Designing a minibinder against a Microbulbifer SapC family protein

The target was a SapC family protein from Microbulbifer, possibly a single domain of it: MAQIKALDKKAHANLKLTQDITFDHVGGNHILPLVVQEIVQAAQSYPILFVKDQNTEQFKVVALTGLRPGENLFSGAEGWNGSYVPLQVRTYPFVLVKNPENADQAVLCIDEDSSMLSESEGEALFDGEGEQTDYLKNRAQAVVETAQRVTVTESFIEFLESKDLFTQKKLTLRVSEDEKPYDLTGFYVIDEEKLNNLSDEDFLELRKRGALPAIYASMMSSMQVQNLIRRKRLN

The starting minibinder was: SKSRFGKNKKPYIYISEEILEIMEEAKESPEEFTLSELKFLKEILFYFPNISPEEKREIIKILEEEIKIKESQ

A model of the two together, with the target as the first chain:
């Protein structure tokens, strides 16, 4: 993301947006952030893990999309090589810059260096009168809805952390029988024993919040590590 | 003083022309803005394509002075 600028009807009057084909903007990412609402879907393609932000010490939920930093086994010249594209990948090239202290205050920005931008092909962002097109309005709505889901996800993860449900998980990976096993660290998972040891009241709260499908999907998603290894072998 | 953001207006998303009016108001009457709003305006000023570097520096000075005043209160 080299050139993030506030969307402007004069500066961007002639911009059109083509479809994201390569997803190059996340091609260097081996983890991608998720919102809680997509965990069940994402677990069908990705290991679902938790990471602790070293600056804020808050946990975040992520999809594992590569076996080492700088790797994404799903993006590429032929498109996204998976059945589901994470929600926050799909909002690009738009970036919402929010006031962290007031969610009602945000500026819609665009990455002017995006390869999706064109002056000749794709969907126009502004019409000949300088008004926002229906296309732009729909994209902007999706960006805001995604941001709201991020806030909900932060609350969900805080709740899980408050119940002491996370435990560290070292991922030991062996891409081929000829290679030494490789360890990925810095990840957390929901601990089955801690979950089972919750009081009846705390467990009922998980059910009432509708959290159980996402919790169990994330725990079962460990089987998707084999999918990543297979993808790496086929490269 | 009363916030100028979101007052009786609920835009789904601000784009630059909507914020440019607010930025001009902050330049003229920074005391009317909350500390949170001033910090946010300073942050987003970096992203504006239609404000010269010289004007950005002027606005930053104005915002920083009012931020300093409000932080001392």
């Amino acid at each position: 993301m080299a050139q993030i600028k506030a969307l402007d009807k004069k500066a961007h009057a002639n911009l059109k947006l083509t479809q994201d084909i390569t997803f190059d903007h996340v091609g260097g990412n081996h983890i991608l952030p998720l919102v809680v609402q997509e965990i069940v879907q994402a677990a069908q393609s990705y290991p679902i893990l938790f990471v602790k932000d070293q600056n804020t010490e808050q946990f975040k939920v992520v999809a594992l999309t590569g076996l080492r930093p700088g790797e994404n086994l799903f993006s590429g010249a032929e498109g996204w090589n998976g059945s589901y594209v994470p929600l926050q990948v799909r909002t690009y090239p738009f970036v919402l810059v929010k006031n962290p202290e007031n969610a009602d205050q945000a500026v819609l920005c665009i990455d002017e260096d995006s390869s999706m931008l064109s002056e000749s092909e794709g969907e126009a962002l502004f019409d000949g009168e300088g008004e926002q097109t229906d296309y732009l309005k729909n994209r902007a709505q999706a960006v805001v809805e995604t941001a709201q889901r991020v806030t909900v996800t932060e609350s969900f993860i805080e709740f899980l952390e408050s119940k002491d449900l996370f435990t560290q998980k070292k991922l030991t990976l062996r891409v081929s029988e000829d290679e030494k096993p490789y360890d990925l660290t810095g990840f957390y998972v929901i601990d089955e024993e801690k979950l089972n040891n919750l009081s009846d009241e705390d467990f009922l709260e998980l059910r009432k919040r509708g959290a159980l499908p996402a919790i169990y999907a994330s725990m079962m998603s460990s089987m998707q590590v084999q999918n990543l290894i297979r993808r790496k072998r086929l490269n | 003083s009363k916030s100028r953001f979101g007052k009786n207006k609920k835009p789904y998303i601000y784009i630059s022309e909507e914020i440019l009016e607010i930025m001009e108001e902050a330049k003229e009457s920074p005391e009317e803005f909350t500390l949170s709003e001033l910090k946010f305006l300073k942050e987003i000023l970096f992203y504006f394509p239609n404000i010269s570097p010289e004007e950005k520096r002027e606005i930053i000075k104005i915002l920083e002075e009012e931020i300093k005043i409000k932080e001392s209160q």

All structures and shifts in binding described here were computed, not measured.

The first mutant changed binder tyrosine 12 to isoleucine, glutamate 17 to tyrosine and leucine 20 to arginine, and predicted affinity was preserved. Replacing Glu17 removed a negative charge beside target Asp8, and Arg20 formed a salt bridge with that aspartate. Lost hydrogen bonds, from binder Tyr14 to target Leu108 and binder Ser16 to target Asp8, may have cancelled the benefit. The starting design remained the parent.

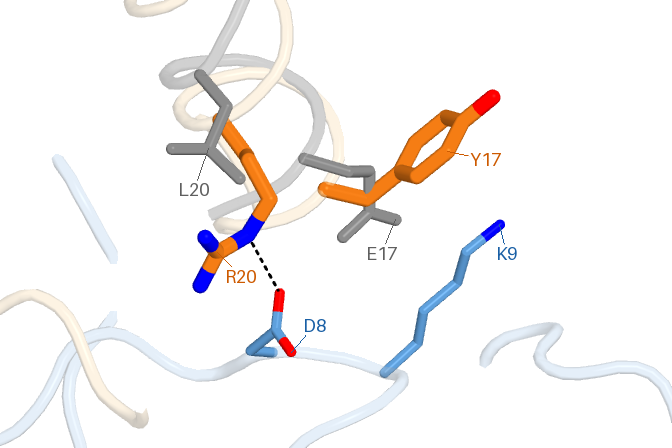
Glutamate 17 to tyrosine and leucine 20 to arginine near target Asp8 and Lys9, with old side chains gray, new ones orange and target residues blue. Throughout, dashed lines are the polar contacts of just the one model drawn; the discussion ignores those that don't recur across predictions.

With isoleucine 13 to valine and tyrosine 47 to leucine, the modelled interaction was essentially unaffected, so the parent stayed. Val13 still sat against target Leu96, Leu108 and Val144. Leu47 let go of target Lys5 and Cys109 but kept Ile4, Val97 and the backbone hydrogen bond to Ala6. Smaller hydrophobic side chains apparently sufficed at both sites.

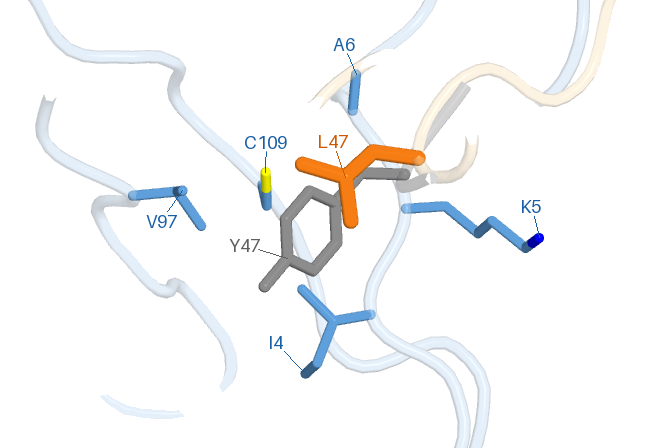
Tyrosine 47 to leucine among target Ile4, Lys5, Ala6, Val97 and Cys109.

Changing tyrosine 12 to leucine, serine 16 to lysine and tyrosine 47 to methionine sent predicted affinity far down. The complex could not be modelled reliably, leaving the new contacts unknown. In the parent, Ser16 on the first helix lay against target Leu7 and Asp8, where lysine may have been too long, though the other changes could have contributed.

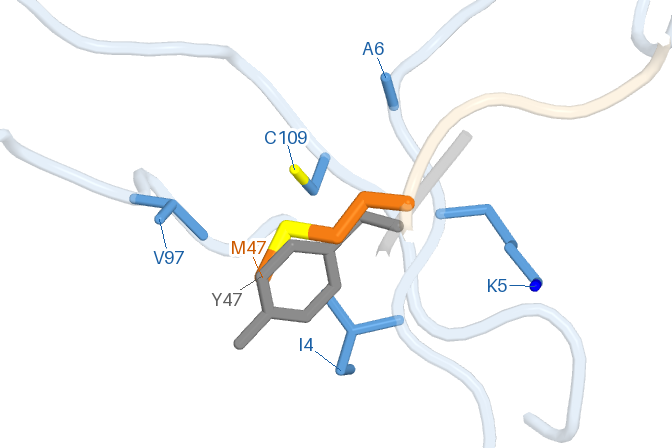
Tyrosine 47 to methionine beside target Ile4, Ala6 and Val97.

The short version for tyrosine 14 to asparagine with isoleucine 44 to tyrosine was much worse predicted binding, with no dependable placement on the target. The binder's strand had paired through the Tyr14 backbone with target Ala106 and Leu108, while Ile44 on the second helix touched target Val107. Asparagine is a poor strand former and tyrosine is bulky, so either could have disturbed the fit.

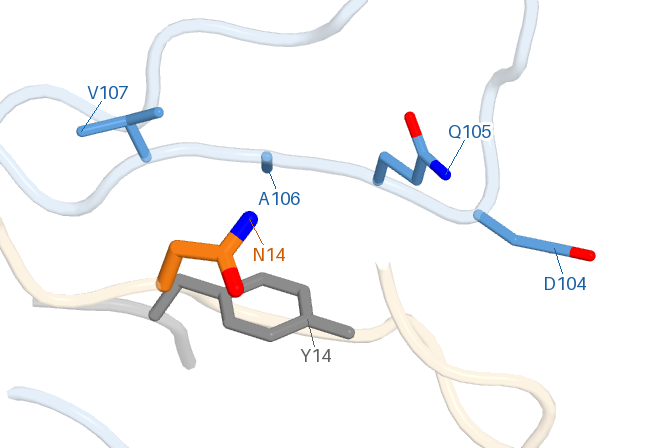
Tyrosine 14 to asparagine alongside target residues Asp104 through Val107.

Against the parent, tyrosine 14 to isoleucine, isoleucine 19 to lysine and glutamate 37 to tryptophan came out far worse in the prediction. No trustworthy bound structure emerged. Ile19 had covered target Val107, a hydrophobic spot where a charge would plausibly be costly, whereas Glu37 had only grazed target Gln105.

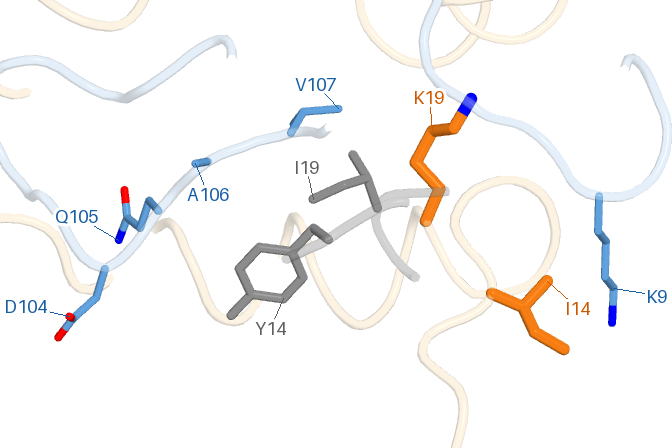
Tyrosine 14 to isoleucine and isoleucine 19 to lysine, overlaid on the parent's pose near target Lys9, Gln105 and Val107.

With phenylalanine 5 to methionine and glutamate 37 to lysine, the computed association deteriorated, and the binder's position became uncertain. The loop residue Phe5 had rested on target Gln105. Losing that ring or reversing the charge at position 37 might have been responsible.

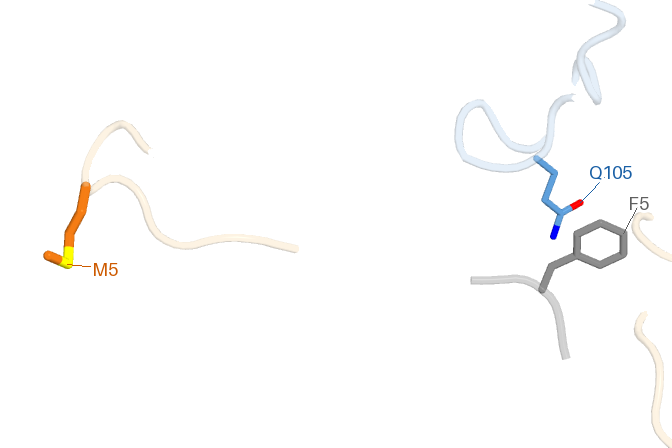
Phenylalanine 5 to methionine, overlaid on the parent's pose beside target Gln105.

Where tyrosine 14 to histidine and serine 36 to glutamate were introduced, predicted affinity fell steeply, again without a convincing complex. Ser36 had hydrogen bonded to target Asn99 and Glu101, so a glutamate there could have been repelled by Glu101. Any such effect was inseparable from the loss of Tyr14.

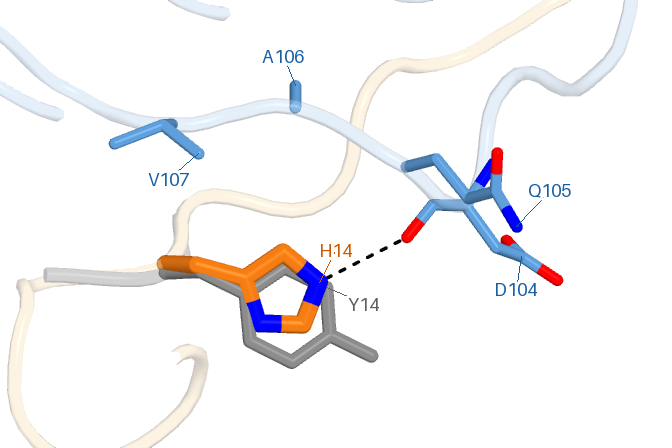
Tyrosine 14 to histidine alongside target residues Asp104 through Val107.

For tyrosine 14 to valine plus phenylalanine 40 to glutamine, the modelled interaction suffered badly and its geometry was unresolved. Phe40, on the second helix, had lain across target Val97 to Asn99 and Gln105 to Val107, a broad patch that polar glutamine probably covered poorly. Every mutant lacking Tyr14 fared far worse, even with strand-friendly replacements, which hinted that its side chain mattered, although it was never changed alone.

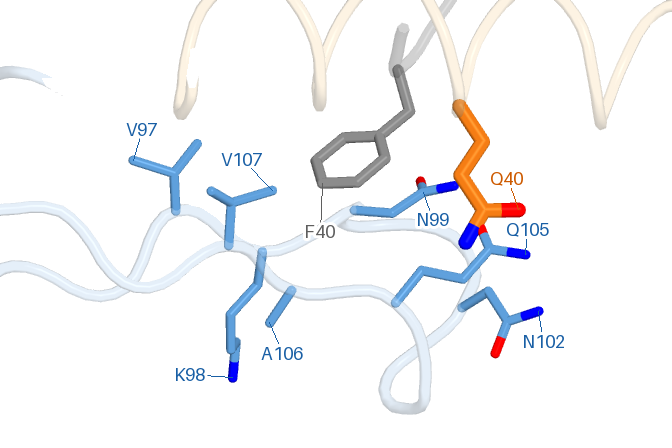
Phenylalanine 40 to glutamine, overlaid on the parent's pose near target Val97, Asn99, Gln105 and Val107.

Changing isoleucine 15 to methionine and serine 16 to alanine moved predicted affinity up, and this mutant became the parent. Ile15, just after the strand, had touched target Leu7, and the longer Met15 also reached Leu108 and Gln132. Ala16 kept the backbone bond to target Leu7 and added packing against Ala6. Binder positions 16 and 50 both lost hydrogen bonds to target Asp8, so the extra packing may have outweighed them.

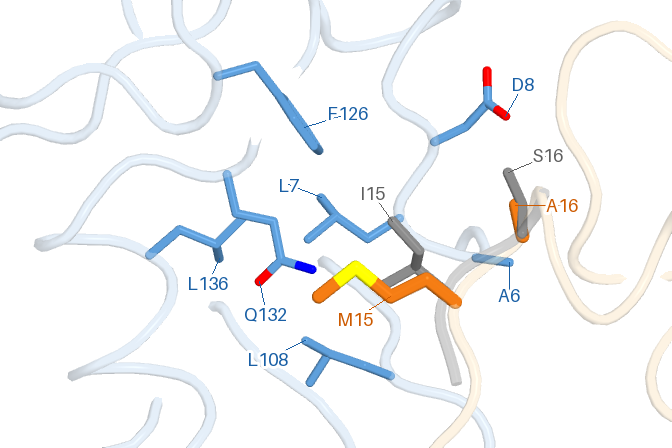
Isoleucine 15 to methionine and serine 16 to alanine among target Ala6, Leu7, Asp8, Leu108 and Gln132.

Glutamate 43 to histidine, made alone, gave better predicted binding and was carried forward. Glu43 on the second helix had hardly reached target Pro100, whereas the histidine settled against it, as flat rings often do with proline. Binder Lys39 also gained a salt bridge to target Glu101, perhaps helped by the removal of a nearby negative charge, while binder Met15 lost some packing.

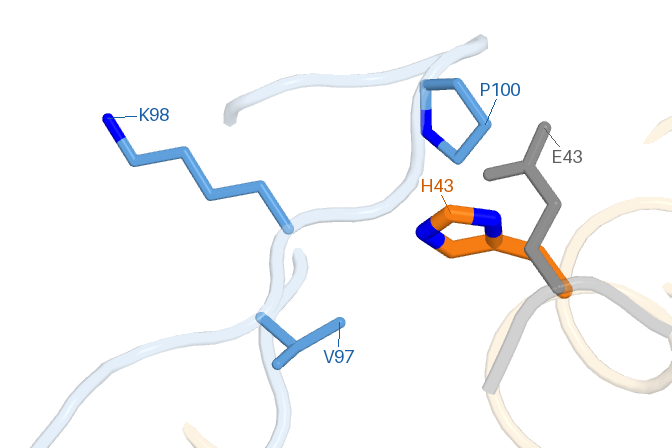
Glutamate 43 to histidine beside target Val97, Lys98 and Pro100.

Compared with this new parent, glutamate 17 to leucine with phenylalanine 40 to tyrosine was computed to be far worse. Leu17 still touched target Lys9 but could not keep the glutamate's salt bridge to it. Tyr40 hydrogen bonded to the backbone of target Val97 and Val107, yet no longer packed against Ala106, and binder Tyr12 lost its backbone bond to that same alanine. The missing charge pair, a hydroxyl disturbing the strand pairing, or both could explain the drop.

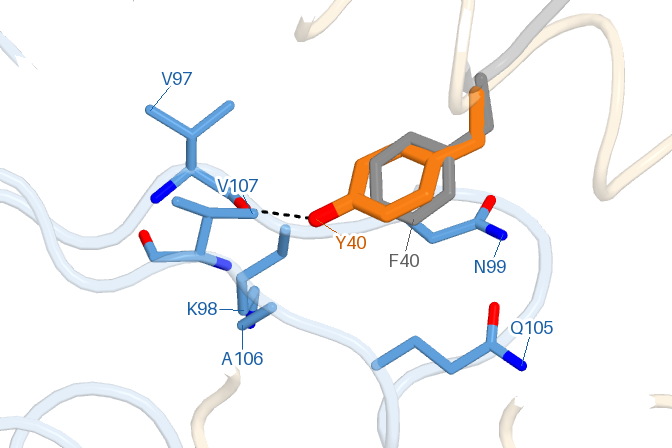
Phenylalanine 40 to tyrosine among target Val97, Asn99, Ala106 and Val107.

With tyrosine 12 to phenylalanine, phenylalanine 46 to proline and phenylalanine 48 to methionine, the modelled association improved, and all three were kept. On the strand, Phe12 leaned on target Asp104, where Tyr12 had made backbone bonds to Asp104 and Ala106. Pro46, like its predecessor, only brushed target Lys5, and Met48 loosened a loop contact with target Ala6. These contacts did not explain the gain, though binder Phe5 and Met15 recovered their earlier packing.

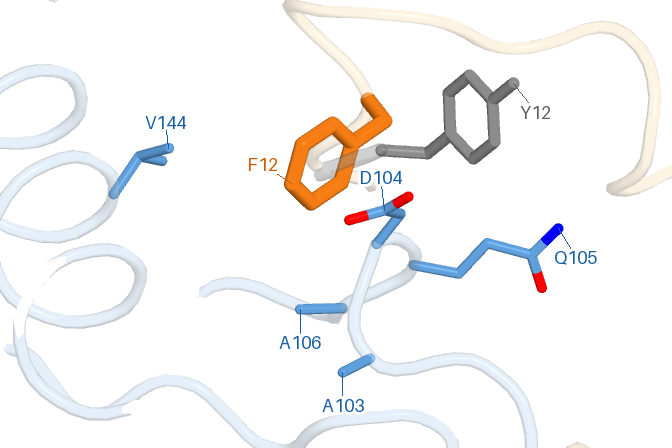
Tyrosine 12 to phenylalanine near target Asp104, Ala106 and Val144, with the previous binder overlaid on the new pose.

Where lysine 39 to arginine and asparagine 50 to serine were made, expected affinity held about level, and neither was adopted. Arg39 formed a salt bridge with target Glu101, which Lys39 only skimmed in this parent, and Ser50 preserved the loop's hydrogen bond to target Asp8. The added charge pair apparently counted for little.

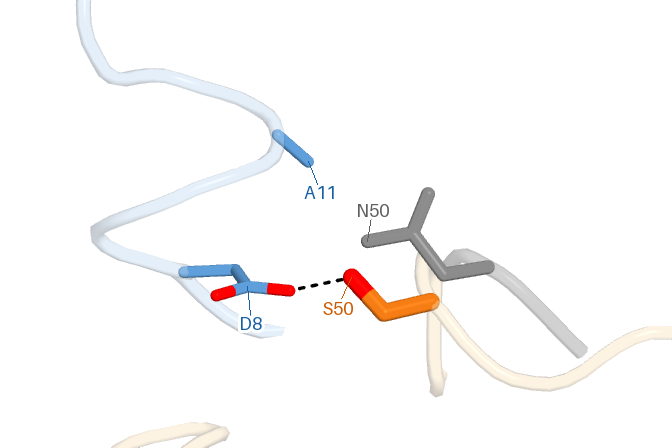
Asparagine 50 to serine beside target Asp8 and Ala11.

In the mutant with asparagine 8 to glycine and glutamate 37 to aspartate, the predicted interaction benefited, making it the parent. Neither position touched the target consistently, before or after. Binder Lys10, however, gained packing and a salt bridge with target Asp104. Glycine may have let their shared loop bend more favorably, but its effect was not isolated.

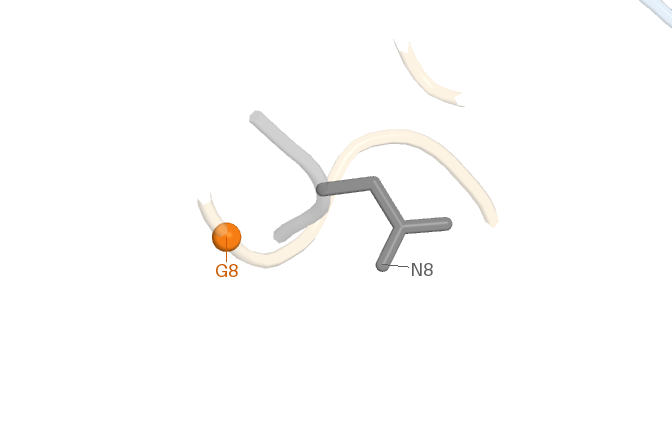
Asparagine 8 to glycine, with no target residue close enough to draw.

Changing isoleucine 19 to valine and tyrosine 47 to isoleucine left predicted affinity about flat, and the parent was retained. Val19 still met target Val107, and Ile47 kept target Ile4, Val97 and the backbone bond to Ala6. As with leucine earlier, position 47 seemed not to need an aromatic ring.

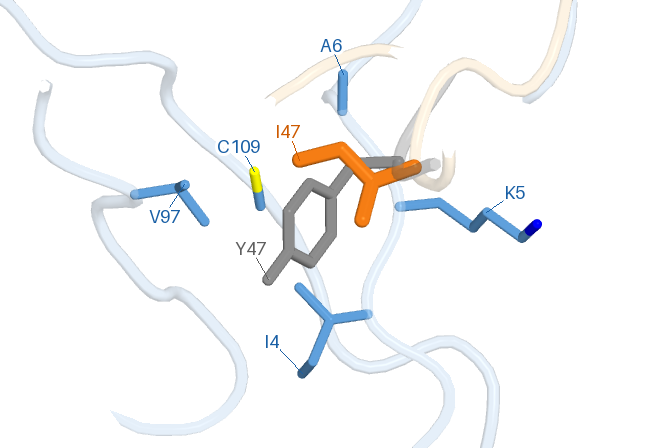
Tyrosine 47 to isoleucine beside target Ile4, Ala6 and Val97.

The best design overall carried Gly8, Phe12, Met15, Ala16, Asp37, His43, Pro46 and Met48, and was predicted to bind far better than the start, with a confidently modelled interface: SKSRFGKGKKPFIYMAEEILEIMEEAKESPEEFTLSDLKFLKHILPYMPNISPEEKREIIKILEEEIKIKESQ

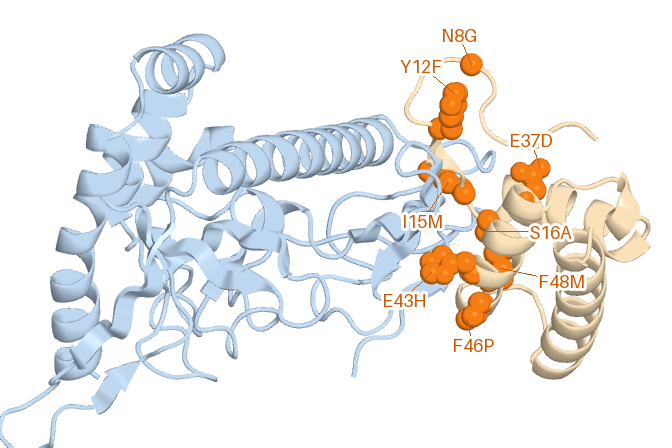
The final complex, with the target pale blue, the binder pale orange and changed side chains as orange spheres.

For this target, the predictions favored a binder strand whose Phe12 and Tyr14 paired with the backbone of target Asp104, Ala106 and Leu108. Around it they favored hydrophobic packing: isoleucine or valine at 13 against target Leu96 and Val144, methionine at 15 reaching target Leu7 and Leu108, aliphatic residues at 19 and 44 over target Val107, and phenylalanine at 40. Position 16 suited a small residue, 43 a histidine against target Pro100, and 47 tyrosine, leucine or isoleucine against target Ile4 and Val97. Binder Lys10, Glu17 and Lys39 complemented target Asp104, Lys9 and Glu101, respectively.

The predictions disfavored mutants that replaced binder Phe5, Tyr14 or Phe40, put lysine at 16 or 19, put glutamate at 36, or gave up the acidic residue at 37. Each of those changes came with others, so these cautions remained inferences.